Designing a nanobody against a bacterial RusA family endonuclease

The target is a bacterial crossover junction endodeoxyribonuclease of the RusA family, a group of enzymes that cut four-way DNA junctions.

Target sequence: MSKQIKLIIPMRVFPKPRPRQGKYGNFYTPRDEREDNLEGYFWQFCTENKLKLIDYCINLQCKFYVKGKAGMDLDNAAKSIWDCGKGILWKNDNQIKKSSEEFIEYSEKDKIEIIIKEIADAKNKIR

Starting nanobody sequence: DVQLVESGGGLVQPGGSLRLSCAASESISGMRLMAWYRQGPGEQRELVAVIFLDGITFYADSVKGRFTISRDNAKNMVYLLMSNLRPEDTAVYYCNRGKKRPWGQGTQVTVSS

Folding the sequences together gives this model.
Amino acid sequence: MSKQIKLIIPMRVFPKPRPRQGKYGNFYTPRDEREDNLEGYFWQFCTENKLKLIDYCINLQCKFYVKGKAGMDLDNAAKSIWDCGKGILWKNDNQIKKSSEEFIEYSEKDKIEIIIKEIADAKNKIR
Amino acid sequence: DVQLVESGGGLVQPGGSLRLSCAASESISGMRLMAWYRQGPGEQRELVAVIFLDGITFYADSVKGRFTISRDNAKNMVYLLMSNLRPEDTAVYYCNRGKKRPWGQGTQVTVSS
């Protein structure tokens, strides 16, 4: 079986919403409709392709195609993918053993390309 | 956050029909997915049906051909039409706009055997 999954999402990547400090030091993270939208695309892909939640180790490769300049830090954009993919594409972020991310600026259209490859992993039970 | 209130449950005989409703406190027209889940006694919550903003639907195999999900974005409503109900459809039914969002109280559907 091929252990490569490719998603093309017609959406501009966005930075992970930052926690905001409220009065007296409490923190909260505002709800972001872009997160809802991205999670919806992930869920639709899984549903249409009958993909089960990935429970093996993966190499996560992202290309963020953007019109003009990205205007955000690459690590913050990648964080949105990790956070939105958790629980929809893979079970837990500790499955991501290798990752790569890049902006492709001045693209004709905004899109997010995600390639997930299985990492051939040693069996967990080496005694 | 958006509140989702489920209604329309009740007691029904096998083979019967029910229509569940999900009322949203805010516009759903920008929400890419809306879904129905159910949780039977002592069971984990399971996905029943999904409707995406572009109209594509998905159904769990156990309900295919019997249940229909629909959405009315103008009224901020999501529906689950359940036909040919079976005792194993007995559960609390929940509407949600994403699995990472808070759950409402749900609506009980009981199919007597």

The site lies along the target helix running from E33 to T47, together with the neighbouring loops and the stretch from D83 to I88. Residues are numbered sequentially along each chain, not by an antibody scheme. All structures and outcomes here come from a prediction model, and real binding may differ. Each mutant of the nanobody is compared with the parent, the best design up to that point.

What does R32S do in CDR1? It is predicted to be deleterious. The binder's R32 lies against target G40 and Y41 and hydrogen bonds to N37 and Y41. With serine, the model cannot place the nanobody reliably, so the new contacts are unknown. Serine is probably too short to span this part of the helix.

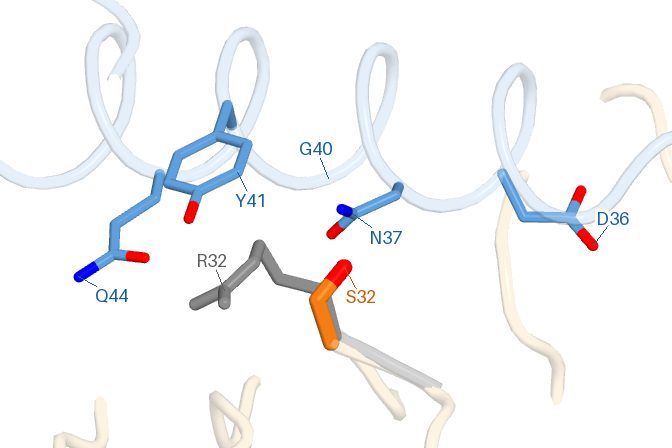
R32S is overlaid on the parent's pose near target N37, G40 and Y41, with the old side chain gray, the new one orange and target residues blue. Only one of the repeated predictions is pictured each time, with dashes for its possible hydrogen bonds; the text follows the consensus of the predictions, so the two can differ.

How does L33Y, at the next position, fare? Predicted binding is greatly improved, and this mutant becomes the parent. Leucine rests on target G40 and W43. Tyrosine keeps those contacts and also reaches E39, packing against it and donating a hydrogen bond. Glycine leaves an open patch on a helix, which a flat ring plausibly covers better. The pose shifts too: binder R97 pairs with target E33, and the backbone of binder K99 bonds to target E39, while binder K100 leaves E39 and binder Y37 leaves W43.

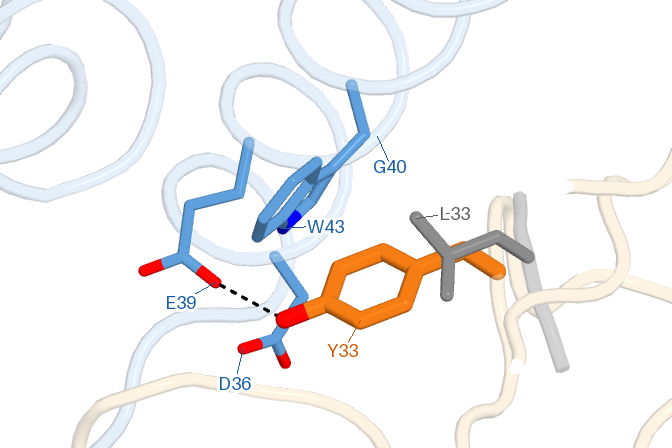
L33Y is shown with target D36, E39, G40 and W43.

What follows from the charge reversal D54R in CDR2? It is predicted to be strongly deleterious. The binder's aspartate hydrogen bonds to target Q44 but sits near the like-charged E48. Arginine might seem a natural partner for E48, yet it finds no lasting contact with the target. The lost bond may contribute, though the contacts do not account for so large a drop.

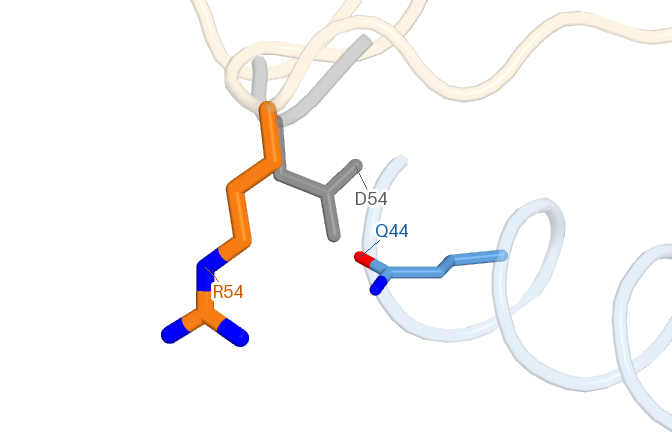
D54R is shown beside target Q44.

What happens when CDR2 takes F52L+I56T+F58Y? The set is predicted to be beneficial and is carried forward. Binder L52 covers target W43, Q44 and T47 as phenylalanine did, and position 56 still only grazes the surface. The clearest change is at 58, where phenylalanine packed on target T47 alone. Tyrosine adds W43 and C46 and hydrogen bonds to the backbone of target L51. Binder D61 also gains a salt bridge to target K52. Y58 is a plausible source of the gain, but the mutations are not tested separately.

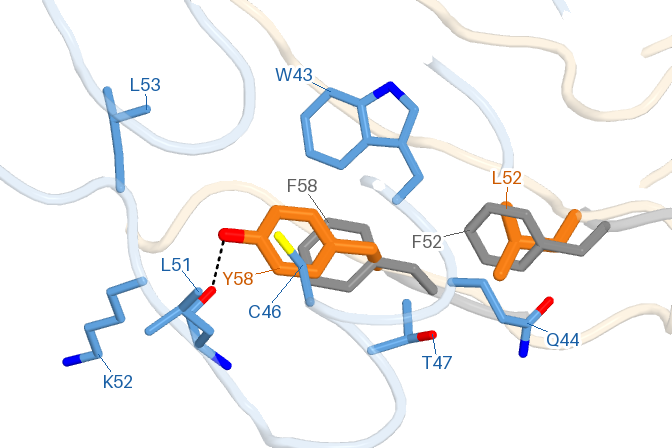
F52L and F58Y are shown with target W43, Q44, C46, T47 and L51.

And if that position becomes acidic, with Y58E? Predicted binding is reduced. Glutamate keeps target T47 but loses W43, C46 and the bond to the L51 backbone. A carboxylate cannot donate a hydrogen bond to a backbone carbonyl and is a poor neighbour for nonpolar groups, which may explain the loss.

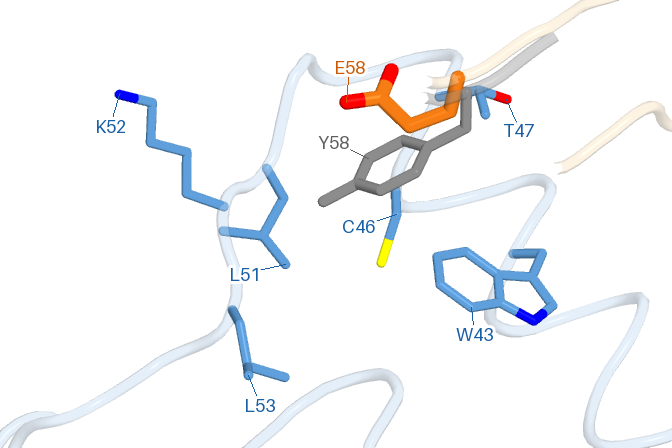
Y58E is shown with target W43, C46, T47 and L51.

What is the effect of L53N+K100R? Predicted binding is improved, and the pair enters the parent. Binder position 53 has no stable target contact before or after. In CDR3, K100 forms salt bridges with target E35 and D83 but lies near the positive K16. Arginine keeps E35, gives up D83 and avoids K16, instead packing on T29 and hydrogen bonding to the backbone of P30. Its broad guanidinium group may suit this loop better, although a contribution from N53 cannot be excluded. Binder D54 loses its bond to target Q44 here, so that bond appears dispensable.

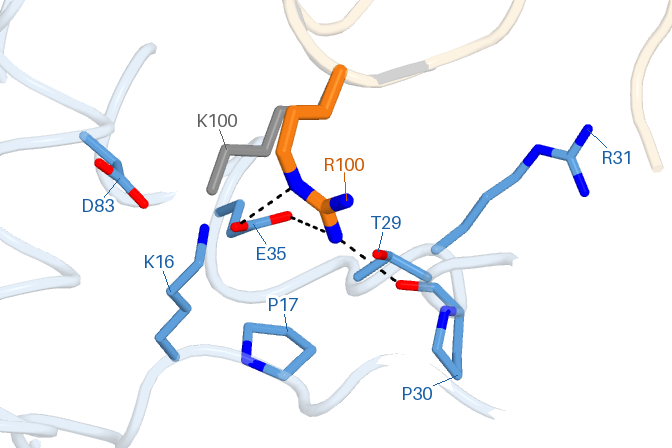
K100R is shown with target K16, T29, P30, E35 and D83.

Does T56D change anything? It is predicted to be neutral, and the parent stays. The binder's threonine only brushes target Q44 and T47, and aspartate only brushes T47. A position this peripheral seems able to carry a charge at little cost.

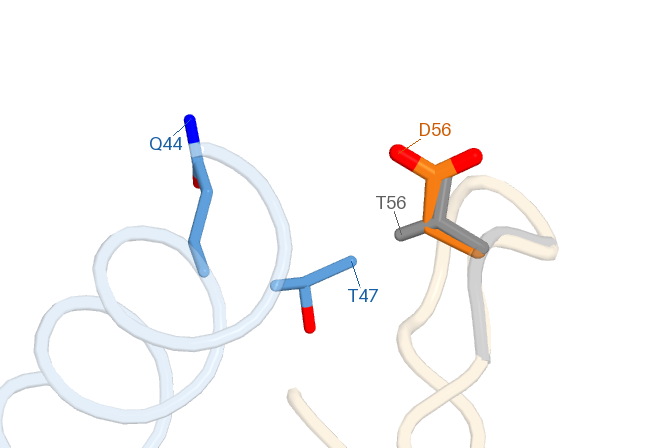
T56D is shown near target Q44 and T47.

What about I28L+M34V in CDR1? Predicted binding is essentially unchanged, so the pair is not kept. Both are swaps between hydrophobic side chains, and neither binder position has a lasting hold on the target in either form.

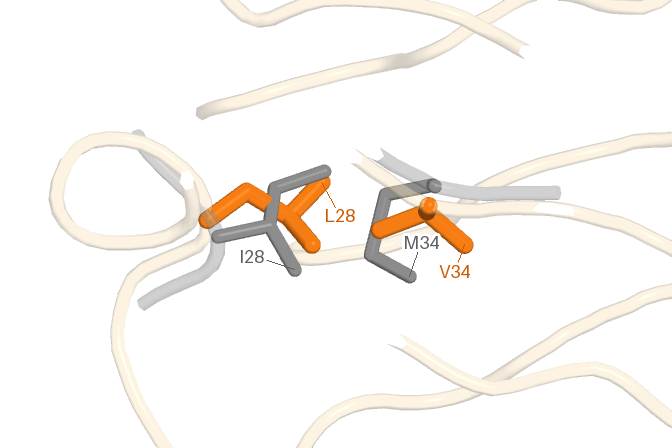
I28L and M34V are shown, with no target residue close enough to draw.

How does the nanobody respond to R32L+Y58D+R100K? The combination is predicted to be strongly deleterious. Binder L32 still touches target N37 and G40, but loses Y41 and the hydrogen bond to N37. Binder D58 merely skims target T47, giving up W43, C46 and the L51 backbone. Binder K100 leaves target T29 and P30 and returns to D83, near K16, while keeping E35. Each mutation removes contacts, so the loss cannot be assigned to any one.

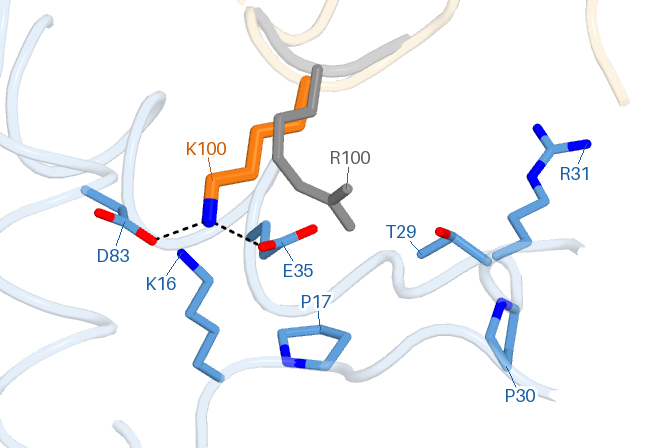
R100K is shown with target K16, T29, P30, E35 and D83.

What does K99Y do in CDR3? Predicted binding is sharply reduced. The binder's lysine packs against target E39, C84 and I88 and hydrogen bonds to the backbone of D83, C84 and K86. These lie where a helix ends, and free carbonyls at such a spot typically welcome a positive amino group. Tyrosine keeps the main-chain bond to target E39 but otherwise just rests on K86 and G87. Neighbouring binder R100 also loses target T29 and P30. The lysine appears to anchor the loop in a way the ring cannot.

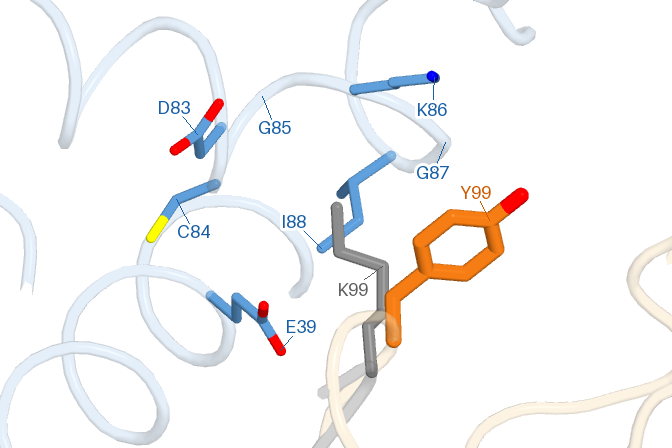
K99Y is shown with target E39, D83, C84, K86, G87 and I88.

Does G30S matter? Its predicted effect is neutral, and it is not adopted. Neither glycine nor serine at this CDR1 position engages the target steadily. Elsewhere, binder K99 gains a salt bridge to target E39 while binder R100 loses T29 and P30, with no net effect.

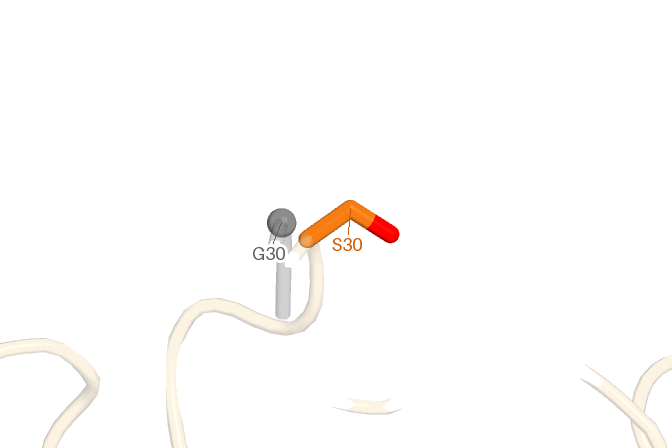
G30S is shown, with no target residue within drawing range.

What does M34V do on its own? Predicted binding is unchanged, and the parent keeps methionine. Neither side chain has a stable target contact, so the shorter, branched valine offers the interface nothing new.

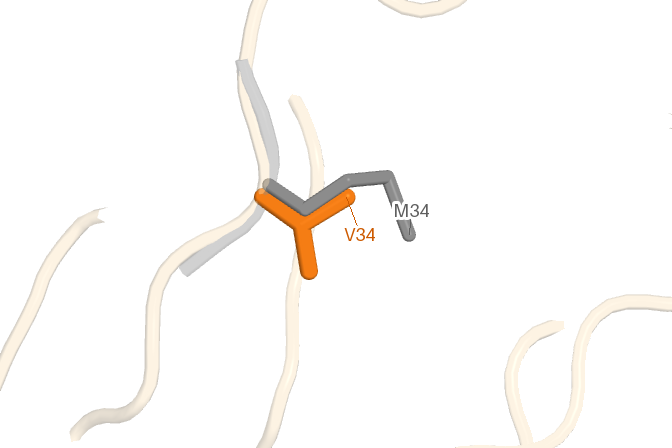
M34V is shown, with no target residue near enough to include.

And I28L on its own? It too is predicted to be neutral and is left out. This binder position stays clear of the interface. The neutral result for I28L+M34V therefore does not seem to conceal opposing effects.

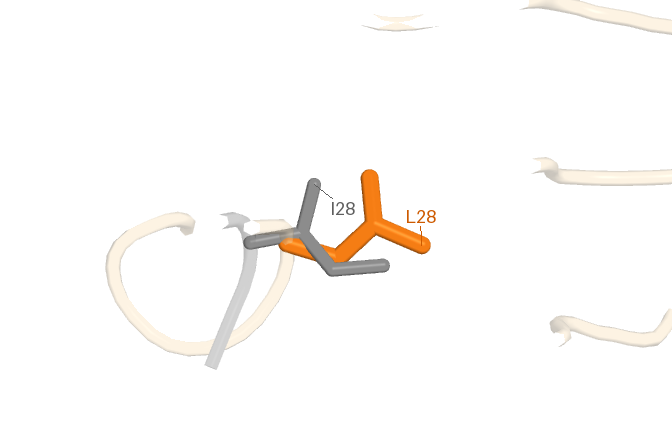
I28L is shown, with no target residue close enough to appear.

How does Y33F+T56S, which trims both side chains, compare? Predicted binding is about unchanged, and the parent is retained. Binder F33 cannot hydrogen bond to target E39, but it packs on E39, G40 and W43. Binder S56 remains at the fringe, near target T47. This suggests that the earlier benefit of L33Y owes more to the ring than to its hydroxyl.

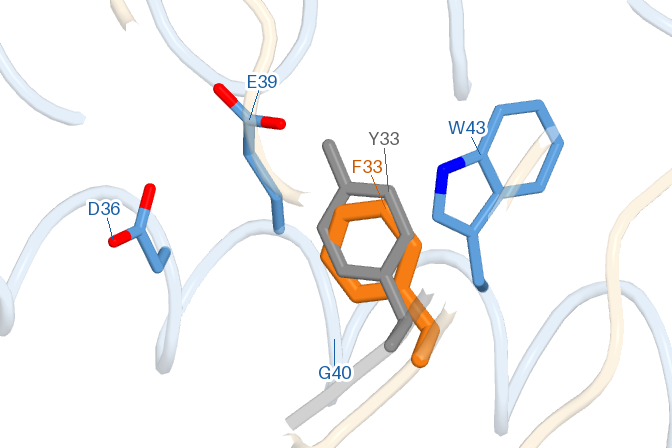
Y33F is shown with target D36, E39, G40 and W43.

What comes of Y33F+Y58D+R101G? Predicted binding is greatly reduced. Binder F33 now packs only on target W43, and D58 again loses the tyrosine's packing and its bond to the L51 backbone. Binder R101 lies against target R31, despite the like charge, and forms a salt bridge with D36; glycine does neither. Binder K99 also loses its main-chain bond to target E39. Since Y33F is tolerated alongside T56S, the other mutations are the likelier causes, but their shares are unknown.

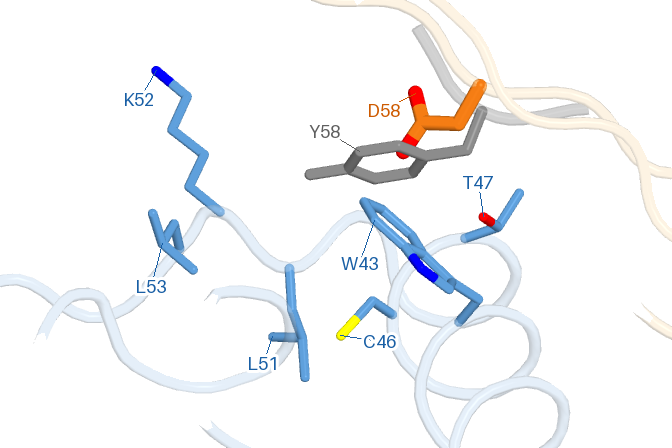
Y58D is shown with target W43, C46, T47 and L51.

What does a positive charge at 58, Y58K, do? It is predicted to be neutral, so the parent keeps tyrosine. The binder's lysine reproduces the packing on target W43 and C46 and the hydrogen bond to the L51 backbone. A ring thus seems optional here. Tyrosine and lysine share a long nonpolar body tipped with a hydrogen bond donor, a combination that phenylalanine, glutamate and aspartate lack.

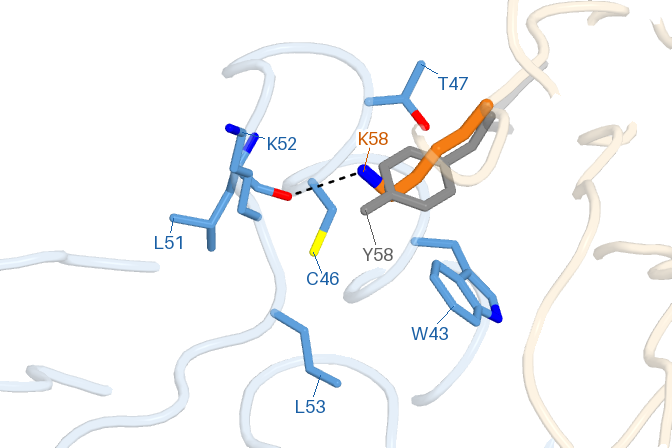
Y58K is shown with target W43, C46, T47 and L51.

How does R32N+Y33F fare? It is predicted to be strongly deleterious. In the parent, binder R32 and Y33 cover target N37, E39, G40, Y41 and W43, but the mutant yields no trustworthy pose from which to read contacts. Given the tolerance of Y33F alongside T56S and the similar result for R32S, losing the arginine is the more probable cause.

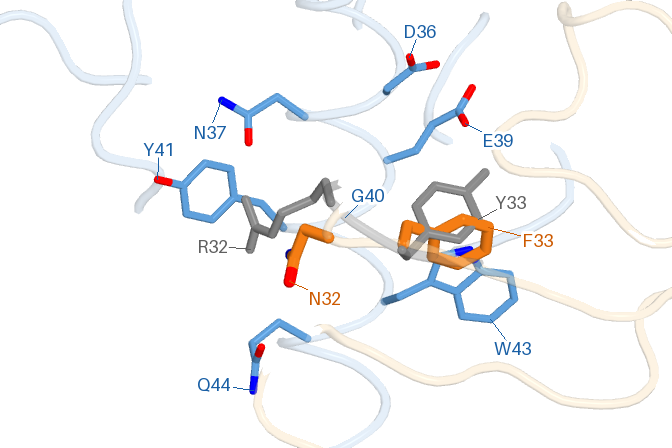
R32N and Y33F are overlaid on the parent's pose near target N37, E39, G40, Y41 and W43.

The best design overall carries L33Y+F52L+L53N+I56T+F58Y+K100R. Its predicted binding is greatly improved over the start, and its interface is modelled with confidence.

Final nanobody sequence: DVQLVESGGGLVQPGGSLRLSCAASESISGMRYMAWYRQGPGEQRELVAVILNDGTTYYADSVKGRFTISRDNAKNMVYLLMSNLRPEDTAVYYCNRGKRRPWGQGTQVTVSS

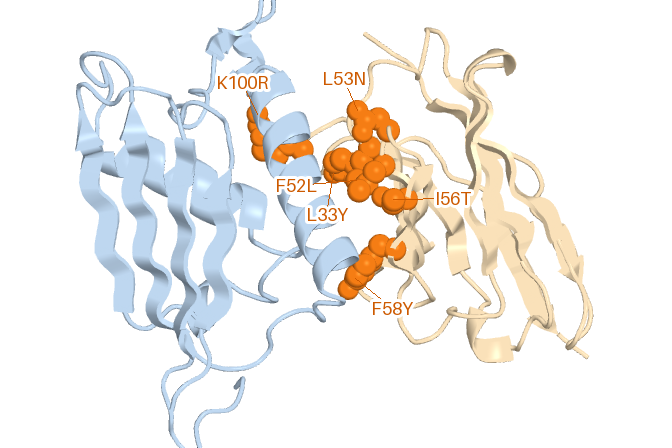
The final complex is shown with the target pale blue, the binder pale orange and the side chains that differ from the start as orange spheres.

For this target, the predictions favor a binder that covers the helix face around G40 and W43. That means arginine at binder position 32, lying along target N37, G40 and Y41, and an aromatic ring at 33, with the hydroxyl apparently optional. Binder L47, V50 and L52 supply nonpolar packing around target W43. Position 58 does best with a long hydrogen bond donor, tyrosine or lysine, that reaches the backbone of target L51.

In CDR3, the predictions favor positive side chains: lysine at 99 for the target backbone around D83 to K86, and probably arginine at 100 for target E35 and the P30 loop. Binder R97 and R101 both pair with target D36, though neither is tested alone. Binder positions 28, 30, 34 and 56 tolerate the substitutions tried, without predicted gain. The changes to avoid are short side chains at 32, acids at 58, arginine at 54 and tyrosine in place of the lysine at 99.